A valine on one of the target's strands lay at the heart of this binding site, where the starting nanobody met it with aromatic side chains and a backbone hydrogen bond. To one side were a glutamate and an aspartate, and to the other a loop with an accessible leucine. The target was a PEP-CTERM domain-containing protein from Rhodopirellula baltica. All the structures and binding effects described here were computed, not measured.

Target sequence: MKLDAAITYSLDAVPDSGAFTSGQTISLQLILRENDDGLGGNPSTSLVNGDGLFGFAARLERTTGDAILSNFELADGFSASLGPNPTPNPTETPALWEFNFQSSNPLGDSPGFGTSLTSFVVGTVDVTFGALATTFTTGNLSNPLPNNIGIGQNVANFRSDSITTYGNASFDVTAVPEPSSLALVGVACSAFVLRHCRRKRRCVVLPQKLI

Starting nanobody, 126 residues: QVQLVESGGGLVQAGDSLRLSCAASGRTKFIYVMAWFRQAPGKEREFVAAINLLSGSTYYADSVRGRFTISKDNAKNTVNLRMNSLKSEDTAIYYCAAARPGSIDLTPPEEDYKYWGQGTQVTVSS

Folding the sequences together gives this model.
Amino acid sequence: MKLDAAITYSLDAVPDSGAFTSGQTISLQLILRENDDGLGGNPSTSLVNGDGLFGFAARLERTTGDAILSNFELADGFSASLGPNPTPNPTETPALWEFNFQSSNPLGDSPGFGTSLTSFVVGTVDVTFGALATTFTTGNLSNPLPNNIGIGQNVANFRSDSITTYGNASFDVTAVPEPSSLALVGVACSAFVLRHCRRKRRCVVLPQKLI
Amino acid sequence: QVQLVESGGGLVQAGDSLRLSCAASGRTKFIYVMAWFRQAPGKEREFVAAINLLSGSTYYADSVRGRFTISKDNAKNTVNLRMNSLKSEDTAIYYCAAARPGSIDLTPPEEDYKYWGQGTQVTVSS
Repeated sequence: MKLDAAITYSLDAVPDSGAFTSGQTISLQLILRENDDGLGGNPSTSLVNGDGLFGFAARLERTTGDAILSNFELADGFSASLGPNPTPNPTETPALWEFNFQSSNPLGDSPGFGTSLTSFVVGTVDVTFGALATTFTTGNLSNPLPNNIGIGQNVANFRSDSITTYGNASFDVTAVPEPSSLALVGVACSAFVLRHCRRKRRCVVLPQKLI
Repeated sequence: QVQLVESGGGLVQAGDSLRLSCAASGRTKFIYVMAWFRQAPGKEREFVAAINLLSGSTYYADSVRGRFTISKDNAKNTVNLRMNSLKSEDTAIYYCAAARPGSIDLTPPEEDYKYWGQGTQVTVSS
């Protein structure tokens, strides 16, 4: 029995921080990975075999919560697809990043060509947390492409493939504690409350630096 | 567009420790992997250690594992190499390198690194 090709592609959204507090802004990295199941029969045109990432199209969408997206940025070496059938312009809203990008050097070498690199940050976006736990979901375009990645050297030498695994990014958002109500020391403090606070020495969680 | 500047090299005795630093400047937004390489006289440049700046994962050449530590200083946009238990065979020019933009792989081949510093000499006397 012949083994079918087992090269697959996944898209994940990965934060640059492990702490998610209300009002904080973090950077979210979109990571494309080529994966090999080890069974053989793989296509010869692949990232591990020295090809590059010629193009990709996908969506990042807020599906729950109230965090917002801003500051959308492609990784170096990509630009909006301008081929003979241009796709829709990127959609960049506080809740949606939808994009179709390709190598900015379409007649030269695509990003990663000539290397054995199999994983790339293809872009970043900032996430600013509101009050609610928030989930962002990766996916194909809203009007999906049957093959939403291109692997190869350039516009004349690439193969189309599809992302088959889409990751989500979920954030449990914590409130920034206000200075203690005993830092109300100054606040609504009668002499009683103020004296009680000072005698305790440890009556507040000190305010944290804000971003 | 990325500039790397090494510091901390010098002459030390066998068994000593030394700390190298690499400061990155310029368009560093999509630099996620940094590494140290070294080149001894008359030899090819060889991989020493690499760090993934997003995950904190590290990878070491067998010859230095357990003796050398690569780390990142988030506050100073620098990568450090702490070299302990230095031996005469550690004598080399040490180079800081940054991977191609967007790459997150910790790979030893120098072909996967686009930006290089000028190098700093480390000499270990016996």

Residues are numbered sequentially along each chain, without an antibody numbering scheme. Each mutant was built on the best design so far, called the parent sequence, and compared with it.

The first mutant had alanine in place of the binder's Pro101, a CDR3 residue that only grazed the target's Asp76. Its predicted affinity fell far short of the parent's, and it had no reliable binding pose. So small a contact hardly explains the loss. Proline restricts the backbone, however, and this one may have held CDR3 in a shape that suited the target.

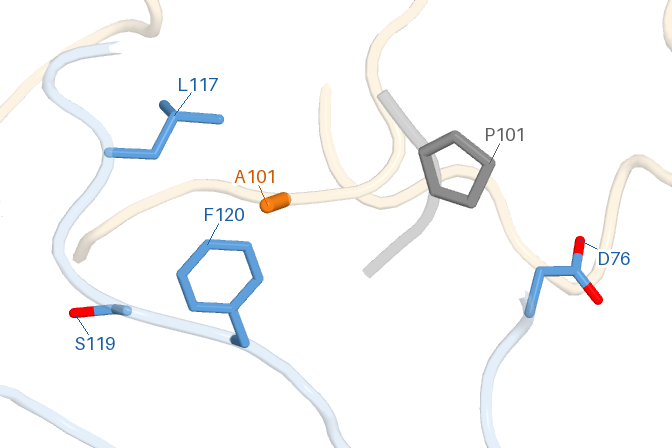
Alanine in place of Pro101, laid onto the parent's pose near target Asp76, Leu117, Ser119 and Phe120, with the old side chain gray, the new one orange and the target's residues blue. The close-ups each come from a single predicted structure, whose polar contacts are dashed; the text counts only contacts that most of the models share.

Next came aspartate in place of Ser103, also in CDR3, where the serine rested against the target's Leu117. With this substitution, binding was expected to weaken sharply. The complex could not be modelled with confidence, but a charge is costly to shield from water, and a leucine offers nothing to compensate for it.

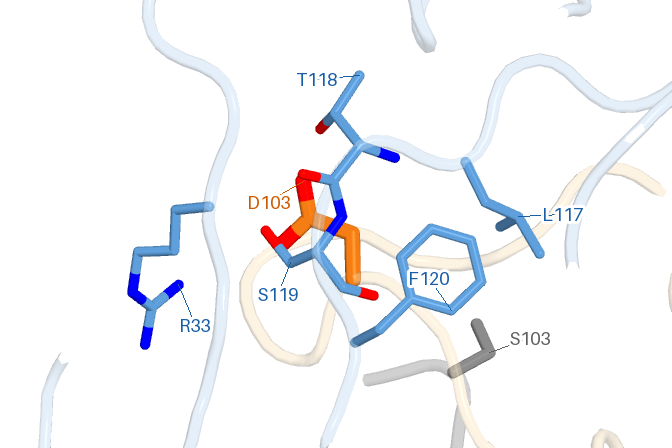
Aspartate in place of Ser103, overlaid on the parent's pose, with target Arg33, Leu117, Thr118, Ser119 and Phe120.

A triple mutant put glycine in place of Phe30, alanine in place of Ser103 and isoleucine in place of Asp105. Phe30, in CDR1, had nestled among the target's Glu73, Leu74, Ala75, Val121, Gly123 and Thr124. Ser103 and Asp105 both touched Leu117, and Asp105 also hydrogen-bonded to the backbone of Thr118. The modelled grip was much looser than before, with no dependable pose. Losing a well-packed ring or a polar anchor could each be damaging, but this mutant could not separate the three effects.

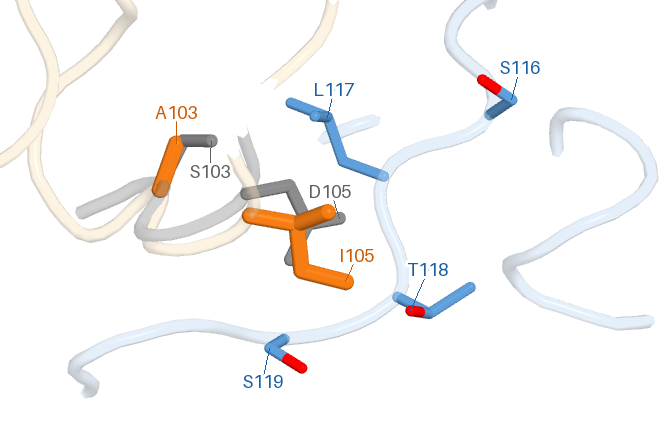
Isoleucine in place of Asp105 and alanine in place of Ser103, set on the parent's pose beside target Ser116, Leu117, Thr118 and Ser119.

Another mutant carried asparagine in place of Lys29. This CDR1 lysine lay against the target's Glu73 and Thr124, forming a salt bridge with the former and a hydrogen bond with the latter. The substitution greatly reduced predicted affinity and left the binder's placement uncertain. Asparagine is shorter and neutral, so it could not supply the salt bridge and may not have reached the threonine.

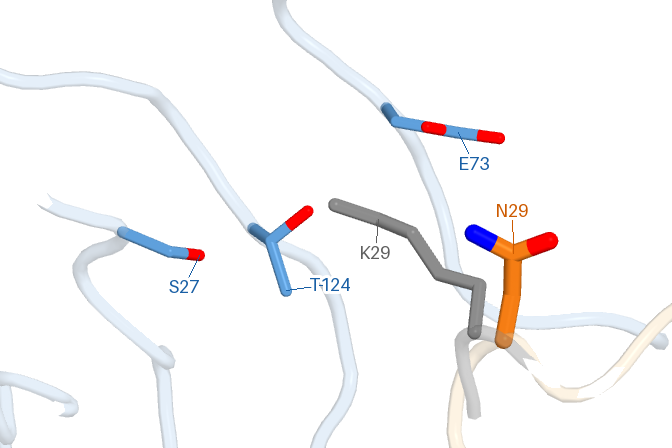
Asparagine in place of Lys29, superimposed on the parent's pose, with target Ser27, Glu73 and Thr124.

Valine in place of Arg100 changed a CDR3 residue that leaned on the target's Thr115. The computed affinity trailed the parent's by a wide margin, and no convincing pose emerged. The arginine had no salt bridge with the target to lose. Its reach may have mattered, or a short, branched side chain may have disturbed the loop.

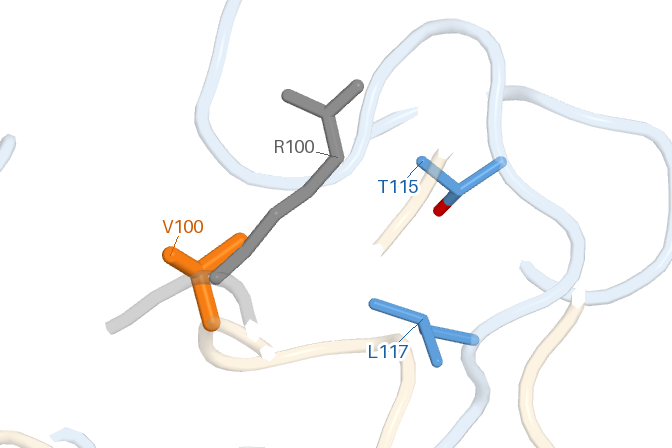
Valine in place of Arg100, laid onto the parent's pose near target Thr115 and Leu117.

Histidine in place of Phe30, valine in place of Tyr32 and isoleucine in place of Gly102 were then tried together. All three original residues met the target's Val121: Phe30 as part of its broad CDR1 contact, Tyr32 while also touching Gln29, and Gly102 through a backbone-to-backbone hydrogen bond. The association was predicted to become far weaker, and its geometry was unresolved. Changing so much around one valine plausibly broke up the center of the interface, though no single substitution could be blamed.

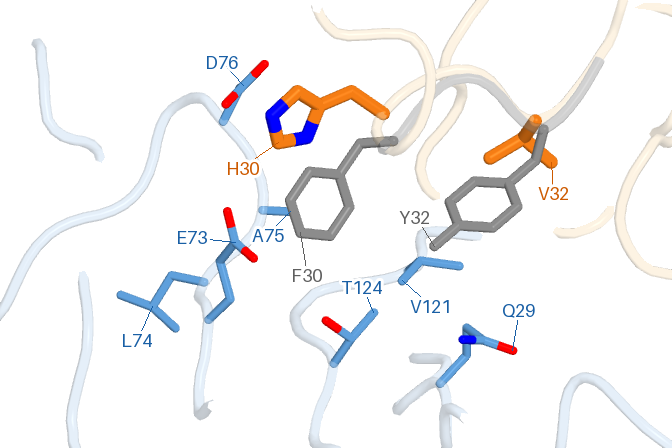
Histidine in place of Phe30 and valine in place of Tyr32, overlaid on the parent's pose, with target Gln29, Glu73, Leu74, Ala75, Asp76, Val121 and Thr124.

Threonine in place of Gly102 altered only the CDR3 residue whose backbone bonded to the target's Val121. This mutant's predicted hold was far looser than the parent's, again without a trustworthy pose. Threonine can make the same backbone bond in principle, so the trouble may have been its shape. A polar side chain that branches close to the backbone might have fitted poorly or favored a different loop conformation.

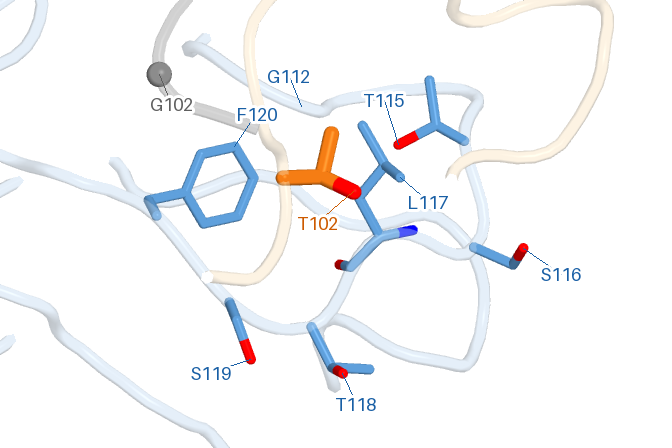
Threonine in place of Gly102, set on the parent's pose, with target Gly112, Thr115, Ser116, Leu117, Thr118, Ser119 and Phe120.

Back in CDR1, tyrosine in place of Arg27 replaced a residue that formed salt bridges with the target's Glu73 and Asp76. The change cut predicted affinity severely, and the binder could not be placed reliably. A neutral ring cannot pair with carboxylates as arginine does. Together with the Lys29 result, this suggested that the acidic patch needed positive partners.

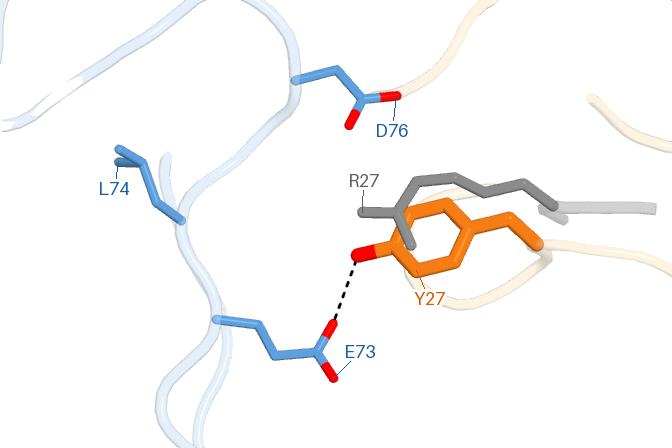
Tyrosine in place of Arg27, with target Glu73, Leu74 and Asp76.

Alanine in place of Ser103 was then tested alone, at the CDR3 position resting on the target's Leu117. Its predicted affinity exceeded the parent's, and the mutant became the new parent sequence. The alanine kept the same contact, probably benefiting from having no hydroxyl to accommodate beside a hydrophobic side chain. That reading also fitted the poor showing of aspartate here, and it suggested that the earlier triple mutant had suffered from its changes at Phe30, Asp105 or both.

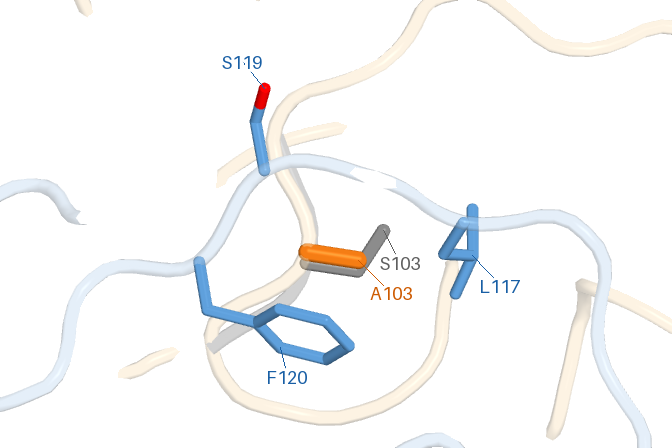
Alanine in place of Ser103, with target Leu117, Ser119 and Phe120.

The next mutant combined phenylalanine in place of Tyr32, valine in place of Ile104 and serine in place of Asp105. Tyr32 touched the target's Gln29 and Val121, and Ile104 sat against Ile31 and Ser119. Asp105 lay on Leu117 and hydrogen-bonded to both the backbone and the side chain of Thr118. Binding was expected to weaken greatly, and no credible pose was found. Each substitution trimmed a contacting side chain, so small losses may have added up, or one may have dominated.

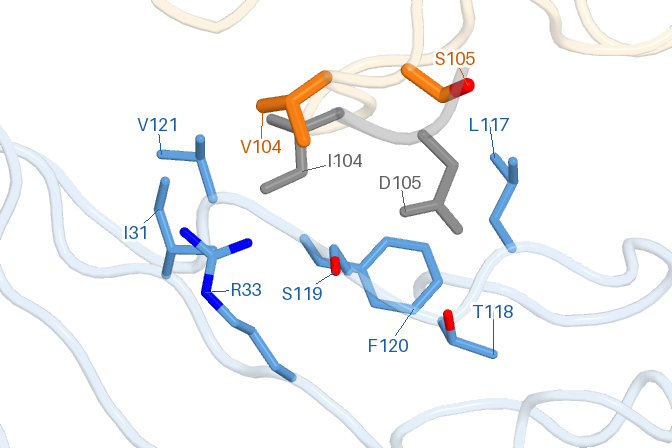
Valine in place of Ile104 and serine in place of Asp105, with target Ile31, Arg33, Leu117, Thr118, Ser119, Phe120 and Val121.

In CDR2, aspartate in place of Ser55 changed a residue with no persistent contact with the target. The modelled grip was tighter than before, and the substitution joined Ala103 in the parent sequence. The aspartate made no lasting contact either, so the contacts did not explain the gain. An effect on loop shape or longer-range electrostatics was possible.

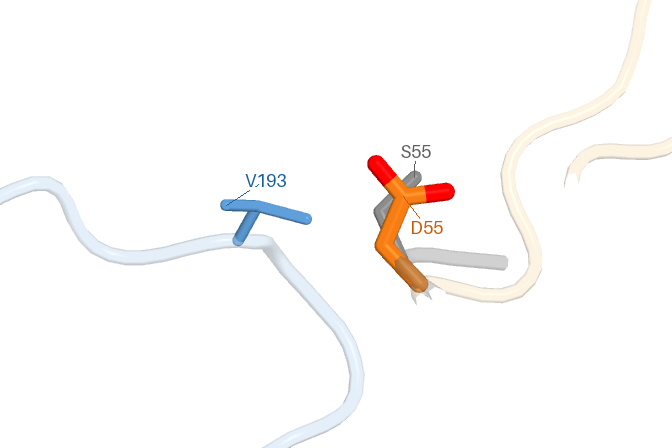
Aspartate in place of Ser55, with target Val193.

Alanine in place of Lys114 removed a charge from a part of CDR3 that did not regularly touch the target. Predicted affinity stayed about where it was, and the parent was kept. The alanine likewise stayed clear of the target, as would fit a position with little part in binding.

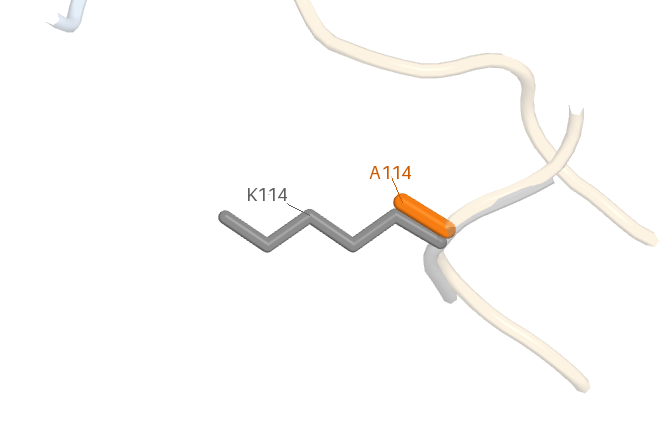
Alanine in place of Lys114, with no target residue close enough to be drawn.

A further mutant brought together proline in place of Gly102, arginine in place of Pro109 and alanine in place of Lys114, all in CDR3. Of the old residues, only Gly102 consistently engaged the target, through its backbone bond to Val121. The predicted affinity surpassed the parent's, and all three substitutions were carried forward.

Pro102 preserved the backbone bond and fitted its ring against the target's Ala75, Pro111, Phe120 and Val121, while Arg109 hydrogen-bonded to Ser116. Nearby, the binder's Ala103 picked up a contact with Phe120, and Asp105 exchanged a hydrogen bond to Ser119 for close packing against it. Proline's compact, nonpolar ring may have filled this space and steadied the loop in a way threonine could not. Since Ala114 had made little difference alone, the gain probably came from Pro102, Arg109 or both, but neither was tested separately.

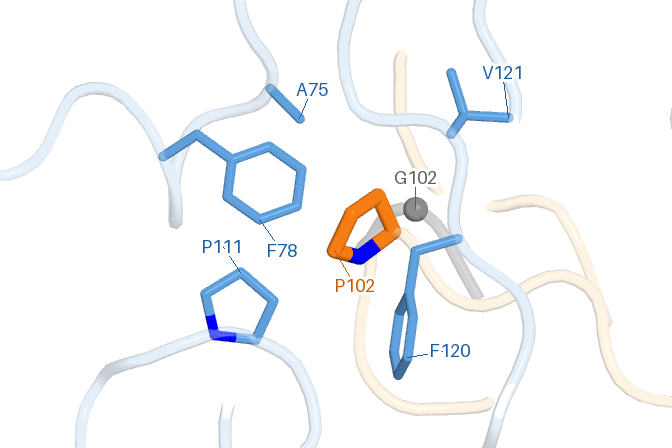
Proline in place of Gly102, with target Ala75, Phe78, Pro111, Phe120 and Val121.

Serine in place of Leu54 shortened a CDR2 side chain that lay against the target's Asp16 and Gln29. With this change, binding was predicted to weaken substantially. The serine hydrogen-bonded to Gln29 but lost the leucine's packing, and the binder's Phe30 lost touch with Glu73 and Thr124. The leucine's bulk seemed to help seat the whole binder, even though its own partners were polar.

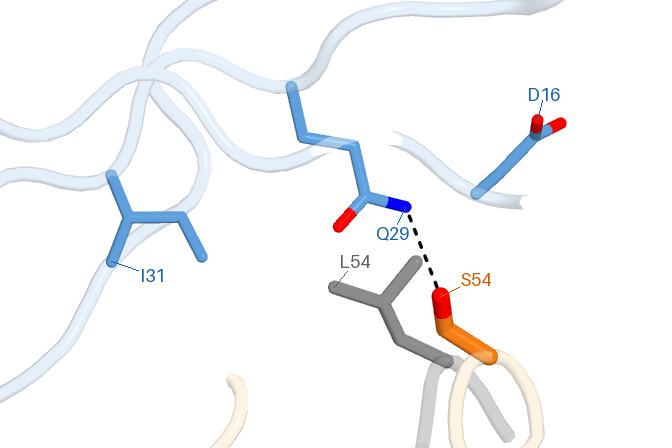
Serine in place of Leu54, with target Asp16, Gln29 and Ile31.

Tyrosine in place of Phe30 added a hydroxyl to the CDR1 ring that sat among the target's Glu73, Leu74, Ala75, Val121 and Thr124. The computed grip was much looser than the parent's. Tyr30 hydrogen-bonded to Glu73, but the ring's former packing disappeared. So did the bond from the binder's Lys29 to Thr124 and the contacts of Tyr32 with Gln29 and Leu54 with Asp16. The spot apparently suited a plain hydrophobic ring, and making room for the hydroxyl may have shifted the binder.

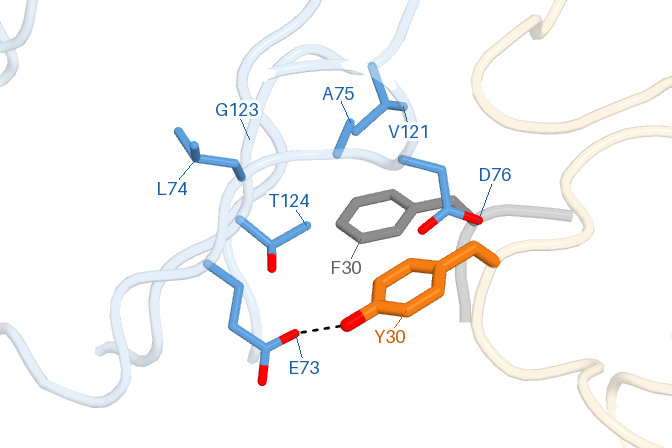
Tyrosine in place of Phe30, with target Glu73, Leu74, Ala75, Asp76, Val121, Gly123 and Thr124.

The best design overall therefore carried Asp55, Pro102, Ala103, Arg109 and Ala114. It was predicted to bind far better than the starting nanobody, with a confidently modelled interface.

Final sequence: QVQLVESGGGLVQAGDSLRLSCAASGRTKFIYVMAWFRQAPGKEREFVAAINLLDGSTYYADSVRGRFTISKDNAKNTVNLRMNSLKSEDTAIYYCAAARPPAIDLTPREEDYAYWGQGTQVTVSS

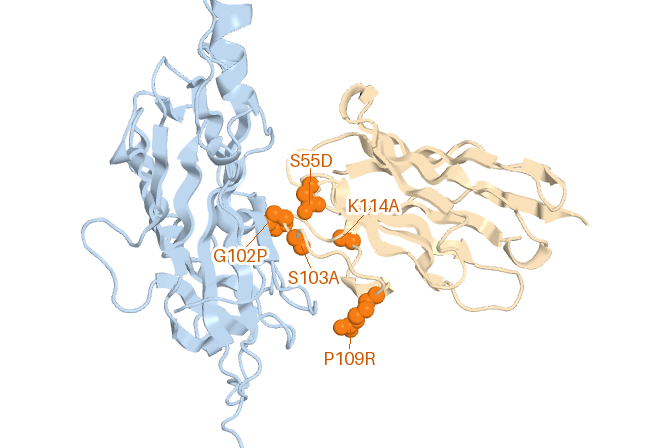
The whole final complex, with the target pale blue, the binder pale orange and the side chains that differ from the start shown as orange spheres.

For this target, the predictions favored a binder with long, positive side chains at positions 27 and 29, facing the target's Asp76 and Glu73, and phenylalanine at 30 beside Ala75 and Val121. Leucine at 54 provided useful bulk against Asp16 and Gln29. In CDR3, they favored keeping Arg100 and Pro101, preserving the backbone bond from position 102 to Val121, and placing a small nonpolar residue at 103 against Leu117. The best design also had Pro102 on the hydrophobic patch around the target's Phe120, Arg109 reaching Ser116, and Asp55, whose benefit remained unexplained. The binder's Tyr32, Ile104 and Asp105 looked worth retaining, though they were only ever changed in groups.

The predictions argued against neutralizing the CDR1 charges, putting aspartate at 103 or threonine at 102, and giving up close packing for a hydrogen bond at 30 or 54. At both of those positions the new bond formed, yet modelled binding was far weaker.